User: How does this antibody Fv sit on its target, human melanoma-derived growth regulatory protein?

Target: GPMPKLADRKLCADQECSHPISMAVALQDYMAPDCRFLTIHRGQVVYVFSKLKGRGRLFWGGSVQGDYYGDLAARLGYFPSSIVREDQTLKPGKVDVKTDKWDFYCQ

Starting design: VH: QVQLVQSGAEVKKPGASVKVSCKAFGYTFEDSNIHWVRQAPGQGLEWVGWILIFLALTNYAQKFQGRVTMTRDTSISTAYMELSRLRSDDTAVYYCARMYLDINDPDNEHYWGQGTMVTVSS VL: DIQMTQSPSSVSASVGDRVTIACRASQSIRKYLNWYQQRPGKAPQLLIYAASKLQSGVPSRFSGSGSGTDFTLTINSLQPEDFATYYCQQSLDYPYTFGGGTKLEIK

Co-folded model of the target and the binder:
């Protein structure tokens, strides 16, 4: 079901948030506390697709590289920006996009 | 006006513990990481670790792992650092700091508390 | 851990002088380098982030340059309030580490 929003707005590389902003490397383990968030292990490569604004601005949205071979689609989720380091900018996140219920929806 | 106000100076004996507080004013406390950095008298700066307030997620420098605990109480906008099994070489000024930096966000907020002197002596 | 080496450890200079402080990392830290100023008896204050970007409110006489392993902080036209200790700090990986400091004294 729907979960509380972390933020009302986000920055993406495109209006659909379909292109990654950057490729990052995890600096520490992070266990998702609920389905809005992404479990990440130190050393994993993470593609960043969005950066939350205002409330929740410490959280970025993305997926772990290689996740789609065990799943039909890459799992997207939120994680603290402090646990990654952006290694390569891909497309600057300058497009301001409204978050919707699918950003924070749990199956 | 963002401000971090720390608890007062402490004198401890070796083997004791100390808990330093850091109260935040002027911003949404949950929307921050609080870092702890220490400085021995006449020496440089040493990073101890951080706590992400929203989730109480921590990262401690390996040197302090097992002796440091960072916590917070969101109802009073206060972060804490507790250091146990104190030694004389733990004598230092301990700073809390808000270090929110993103090179793509010009609203960088970087604020330090005034520091708390902890003296460990026999 | 990434070691940060600063030079010189101290420098004496006069008001109006140009001062350059060097910082070297033990491995590439790309642009993840901060500079701090610490006046006697005070907490450190951020001057420069991302190697070359001025923090809000910092005078333009301060500048930073470098990437990879070699970085410099430059103070053009030294002012009386600039007599302090300066630290570099890498933010590439945890633990964050600082240089040993450079004490700038009035001549």
């Amino acid at each position: 079901g729907p979960m509380p929003k972390l933020a009302d707005r986000k920055l993406c590389a495109d209006q659909e948030c379909s292109h990654p902003i950057s490729m990052a490397v995890a600096l520490q383990d992070y266990m998702a506390p609920d389905c809005r968030f992404l479990t990440i292990h130190r050393g994993q490569v993470v593609y960043v697709f969005s950066k939350l604004k205002g409330r929740g601005r410490l959280f970025w949205g993305g997926s772990v590289q290689g996740d789609y071979y065990g799943d039909l689609a890459a799992r997207l989720g939120y994680f603290p920006s402090s646990i990654v380091r952006e290694d390569q900018t891909l497309k600057p996140g300058k497009v301001d996009v409204k978050t919707d219920k699918w950003d924070f929806y749990c199956q | 006006q963002v401000q971090l106000v720390q608890s007062g100076a402490e004198v401890k004996k070796p083997g004791a513990s100390v808990k330093v507080s850091c109260k935040a004013f002027g911003y949404t406390f949950e929307d921050s990481n609080i870092h702890w950095v220490r400085q021995a008298p006449g020496q440089g700066l040493e990073w101890v670790g951080w706590i992400l307030i929203f989730l109480a997620l921590t990262n401690y420098a390996q040197k302090f792992q097992g002796r440091v605990t960072m916590t917070r109480d969101t109802s009073i906008s206060t972060a804490y650092m507790e250091l146990s099994r104190l030694r004389s070489d733990d004598t230092a000024v301990y700073y809390c700091a808000r270090m929110y930096l993103d090179i793509n966000d010009p609203d960088n907020e970087h604020y330090w508390g005034q520091g708390t002197m902890v003296t460990v002596s026999s | 851990d990434i070691q940060m080496t600063q030079s010189p450890s101290s420098v004496s200079a006069s008001v109006g002088d140009r001062v350059t402080i060097a910082c070297r990392a033990s491995q590439s830290i790309r642009k993840y380098l901060n500079w701090y100023q610490q006046r006697p008896g005070k907490a450190p204050q951020l001057l420069i982030y991302a190697a070359s970007k001025l923090q809000s409110g910092v005078p333009s006489r301060f500048s930073g340059s470098g990437s990879g392993t070699d970085f410099t902080l430059t103070i053009n036209s030294l002012q009386p309030e600039d007599f302090a200790t300066y630290y570099c700090q890498q933010s590439l990986d945890y633990p964050y580490t600082f240089g040993g400091g450079t004490k700038l004294e009035i001549k």

Advisor: All structures and binding outcomes here are computed predictions, not laboratory measurements. Numbering is sequential along each chain; HC and LC mark the binder's heavy and light chains, and unmarked residues are the target's.

The second HC loop covers F59, P80 and I83, while HC D31 and HC E109 pair with R57, and HC D102 with K51. The LC lies along R85 to D87 and reaches R42. This design is our first template, the one each step must beat.

User: What does HC W50->T do?

Advisor: The tryptophan rests against Q28, S82 and I83. With threonine, computed binding goes down sharply, and the template stays. No reliable pose emerges; a small side chain probably cannot fill the space the ring leaves.

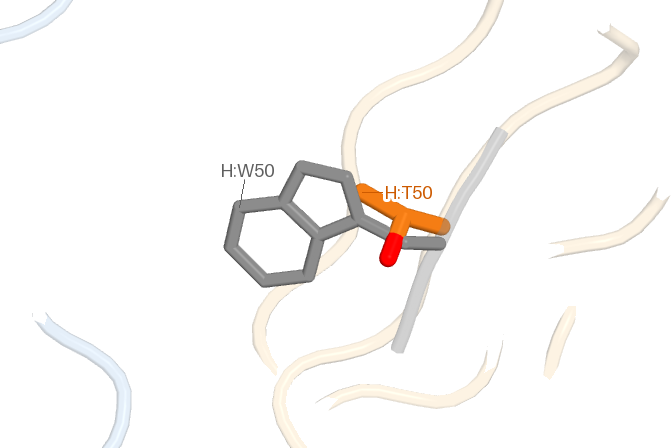
HC W50->T, with the old side chain gray and the new one orange; target residues, blue in close-ups, are too distant to appear here. Dashes in these pictures mark polar contacts in a single prediction; the text goes by what most predictions agree on, which may be fewer bonds.

User: What about HC F54->I with LC D93->Q?

Advisor: HC F54 touches F59, and LC D93 forms a salt bridge with R42. The calculation disfavors the pair, so it is dropped. Isoleucine still meets F59, while glutamine hydrogen-bonds to R85 instead. Losing the charge pair may be the cost, though neither change is isolated.

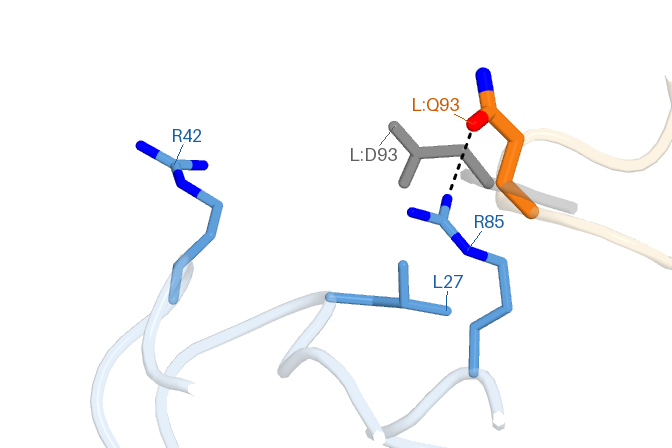
LC D93->Q with target L27, R42 and R85.

User: And HC D31->H with HC L52->N?

Advisor: The aspartate pairs with R57, and the leucine lies on P80. Computed binding goes far down, and neither is kept. The pose is too uncertain to read, but removing a charge partner and a hydrophobic contact could each hurt.

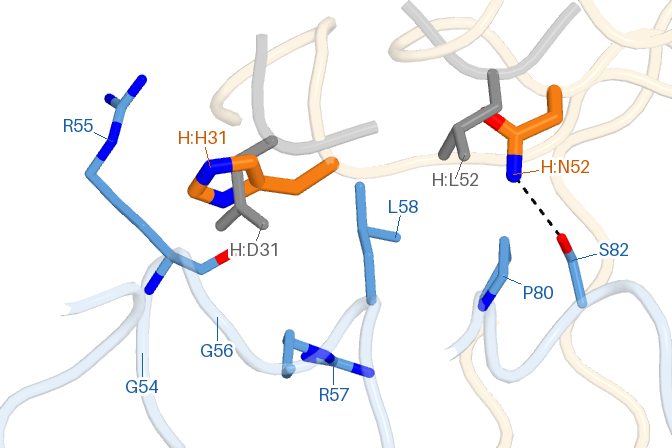
HC D31->H and HC L52->N with target residues including R57 and P80.

User: How does LC L92->Y fare?

Advisor: This leucine in the third LC loop leans on R85 and hydrogen-bonds to it through its own backbone. Computed binding goes up, making this the template. Tyrosine keeps both contacts, while HC F54 now reaches L6 and HC N104 hydrogen-bonds to E86. An aromatic ring may suit arginine's flat charged end better than leucine does.

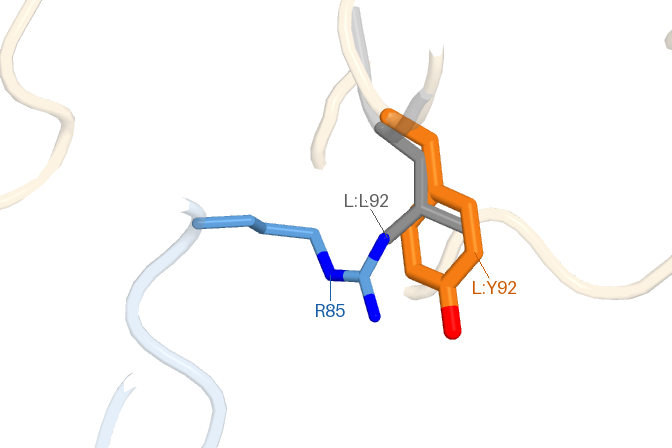
LC L92->Y beside target R85.

User: What happens with HC F54->L and HC Y100->D?

Advisor: HC F54 touches L6 and F59; HC Y100, in the third HC loop, lies against R57 and L58. Computed binding holds about level, so the template stands. Leucine retains F59, but aspartate finds no lasting partner. New contacts with Q88 and P92 may offset losses, including the salt bridge to K51.

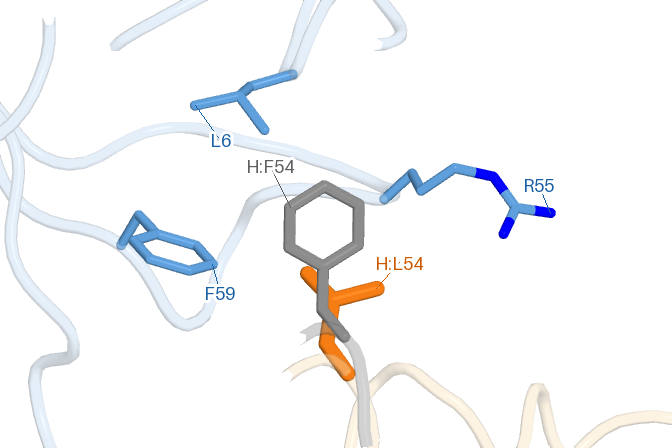
HC F54->L with target L6, R55 and F59.

User: And HC Y100->D alone?

Advisor: This again removes the ring from R57 and L58. Computed binding is essentially unchanged, and tyrosine stays. Aspartate touches L58, and HC D105 replaces HC E109 in pairing with R57, suggesting that this acidic loop can rearrange to compensate.

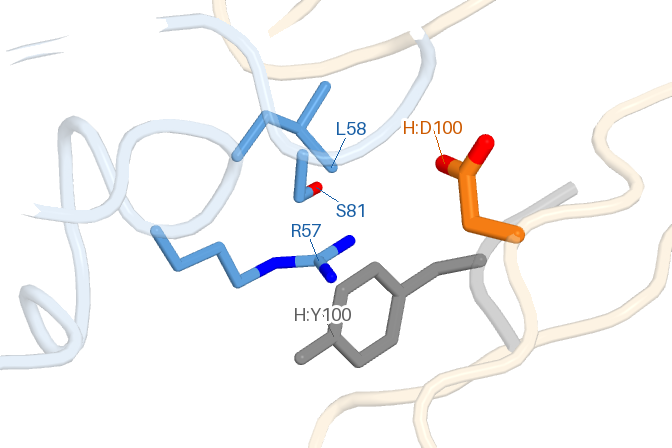
HC Y100->D with target R57, L58 and S81.

User: What does LC R30->H do?

Advisor: This arginine in the first LC loop pairs with D87 and hydrogen-bonds to the backbone of E86 and D87, but sits near the positive R85. The calculation shows no real preference, leaving the template alone. Histidine makes no consistent contact, so relief from repulsion perhaps balances the lost bonds.

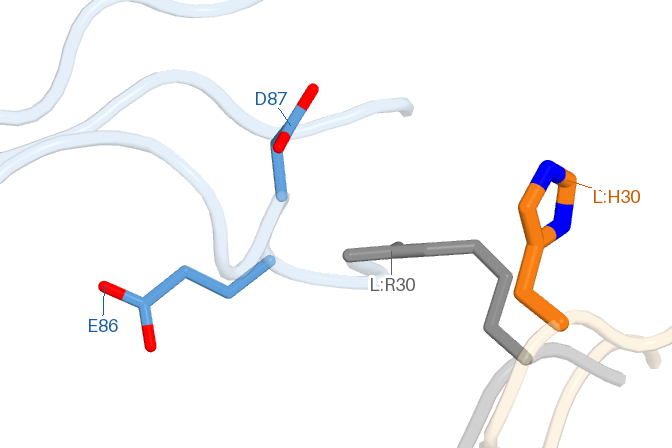
LC R30->H with target E86 and D87.

User: Suppose a step combines HC F54->D, LC R30->L and LC S91->D?

Advisor: HC F54 touches L6 and F59, LC R30 holds E86 and D87, and LC S91 has no regular partner. The combination is favored by the calculation, and all three enter the template. HC D54 grazes L58, LC L30 rests on D87, and LC D91 stays unengaged. Leucine may preserve packing without repelling R85, and a more negative binder may suit this arginine-rich site, but no single change can take the credit.

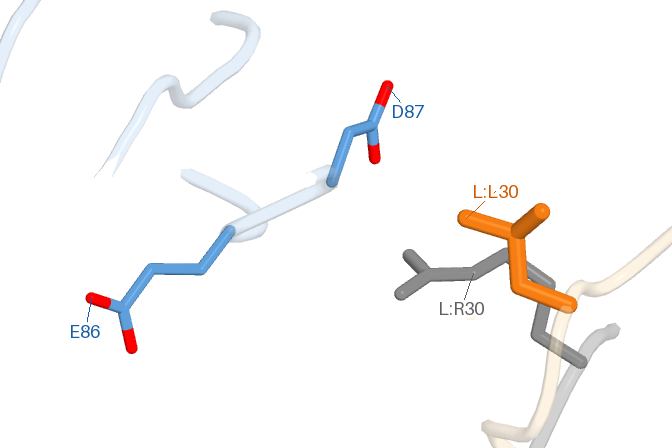
LC R30->L with target E86 and D87.

User: How about HC L57->N with HC T58->E?

Advisor: The leucine covers P80, and the threonine's backbone hydrogen-bonds to Q28. Computed binding goes down, so both are discarded. The backbone bond survives, but asparagine only brushes Q28 and D29, the binder shifts, and HC L55 leaves F59 and P80. Added polarity plausibly loosens this hydrophobic patch.

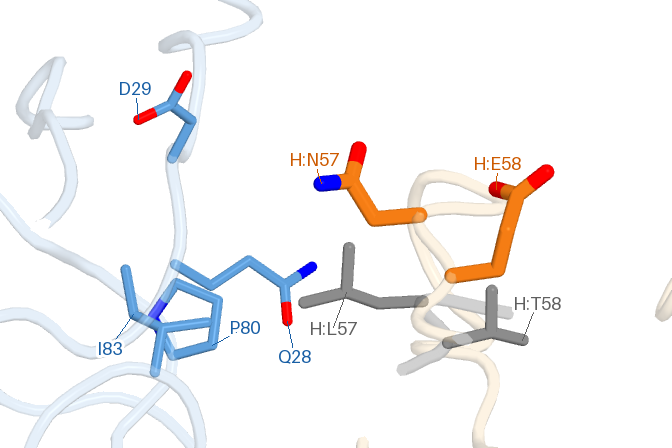
HC L57->N and HC T58->E with target Q28, D29, P80 and I83.

User: And LC Y32->W?

Advisor: The tyrosine lies against R85 and hydrogen-bonds to the E86 backbone. The change is probably disfavored by the calculation and is not kept. Tryptophan preserves both contacts and adds packing on E86, yet HC N59 loses its bond to Q28. The larger ring may disturb the fit elsewhere.

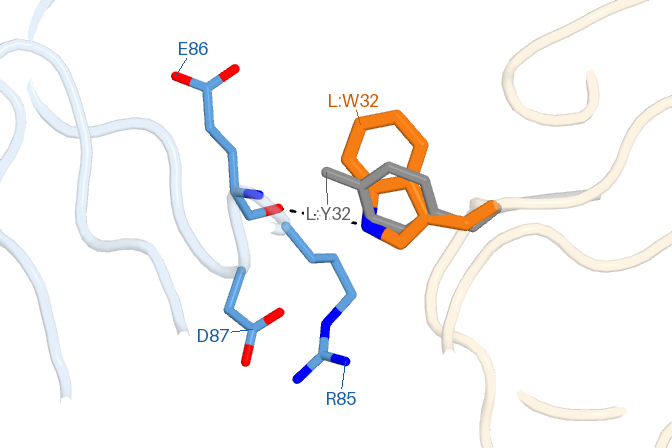
LC Y32->W with target R85, E86 and D87.

User: What comes of HC L101->D with HC N104->D?

Advisor: HC L101 sits on L58, while HC N104 now only skims K51 and E86. Computed binding probably goes down, and the template stays. HC D104 gains salt bridges to K51 and K94 but lies near the negative E86, and HC D101 scarcely reaches S81 and S82. Repulsion and lost hydrophobic contact may outweigh the new pairs.

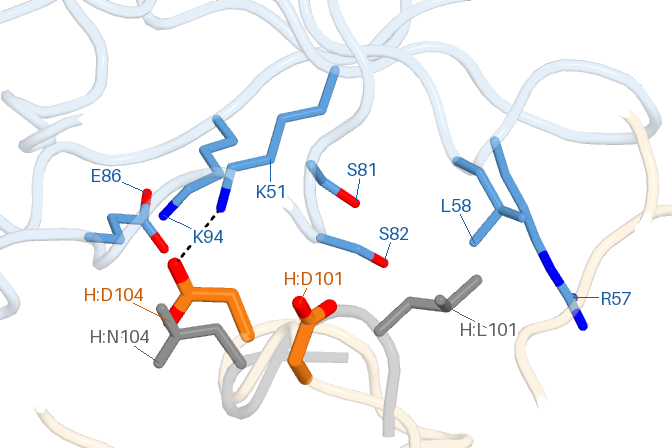
HC L101->D and HC N104->D with target residues including K51, L58, E86 and K94.

User: What about LC Y32->H?

Advisor: Again, the tyrosine contacts R85 and the E86 backbone. Computed binding hardly moves, so the template keeps tyrosine. Histidine makes the same contacts, suggesting that a smaller hydrogen-bonding ring is enough.

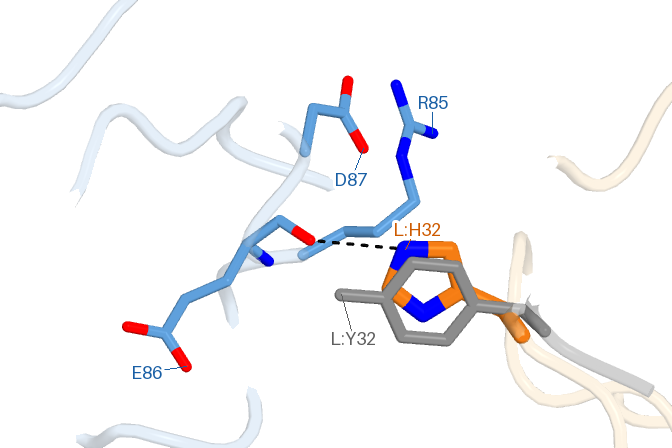
LC Y32->H with target R85, E86 and D87.

User: How do HC L55->W, HC R98->E and LC D93->L fare together?

Advisor: HC L55 covers F59 and P80, HC R98 sits near the like-charged R57, and LC D93 pairs with R42. The calculation strongly disfavors this step, and nothing carries forward. Tryptophan reaches P33, F37 and F59, glutamate has no stable partner, and leucine grazes L27 and R85. Losing the R42 salt bridge is again a suspect, though the added bulk or reversed charge could also contribute.

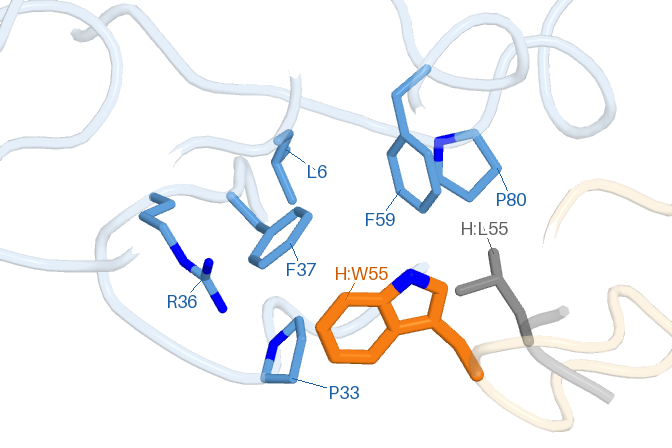
HC L55->W with target residues including P33, F37 and F59.

User: And HC L55->Q with LC D91->F?

Advisor: The leucine lies on F59 and P80, while the aspartate has no persistent target contact. Computed binding goes up, and both join the template. Glutamine rests against Y30 and F59 and hydrogen-bonds to Y30, which HC L57 now also touches. Its amide may suit that tyrosine's partly polar character. LC F91 remains unengaged, so direct contacts cannot explain any contribution it makes.

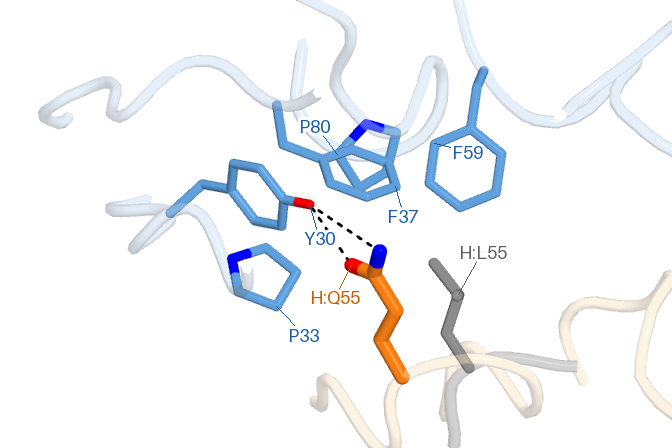
HC L55->Q with target residues including Y30, F59 and P80.

User: Which design comes out best?

Advisor: This template, whose computed binding is far above the start's. Relative to the start, it carries HC F54->D, HC L55->Q, LC R30->L, LC S91->F and LC L92->Y.

Final design: VH: QVQLVQSGAEVKKPGASVKVSCKAFGYTFEDSNIHWVRQAPGQGLEWVGWILIDQALTNYAQKFQGRVTMTRDTSISTAYMELSRLRSDDTAVYYCARMYLDINDPDNEHYWGQGTMVTVSS VL: DIQMTQSPSSVSASVGDRVTIACRASQSILKYLNWYQQRPGKAPQLLIYAASKLQSGVPSRFSGSGSGTDFTLTINSLQPEDFATYYCQQFYDYPYTFGGGTKLEIK

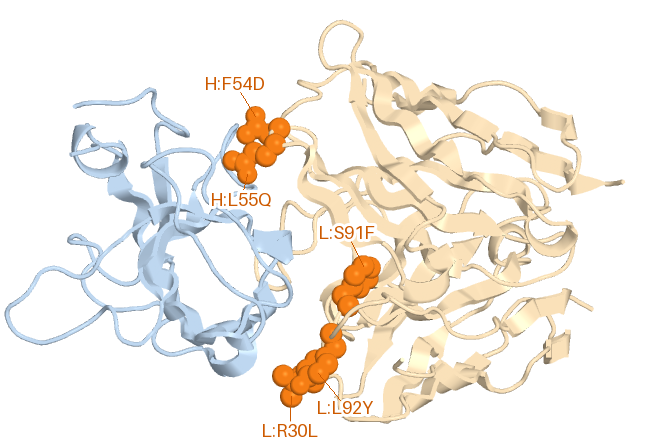
The final complex, with the target pale blue, the binder pale orange and side chains that differ from the start as orange spheres.

User: So what does this target want from a binder?

Advisor: The predictions favor a large ring at HC 50 over S82 and I83, and rings around R85: tyrosine at LC 92, the only gain traced to one change, and tyrosine or histidine at LC 32, where tryptophan is probably worse.

Combined steps give less certain support to leucines at HC 52 and HC 57 around P80 and Y30, glutamine at HC 55 beside Y30, leucine at LC 30, and aspartate at LC 93 facing R42. Acidic residues in the third HC loop meet K51 and R57, while HC 54 and HC 100 appear not to need their rings.

The predictions argue against shrinking HC 50 and, more tentatively, against giving up the R42 salt bridge or making HC 52, HC 57 or HC 101 polar.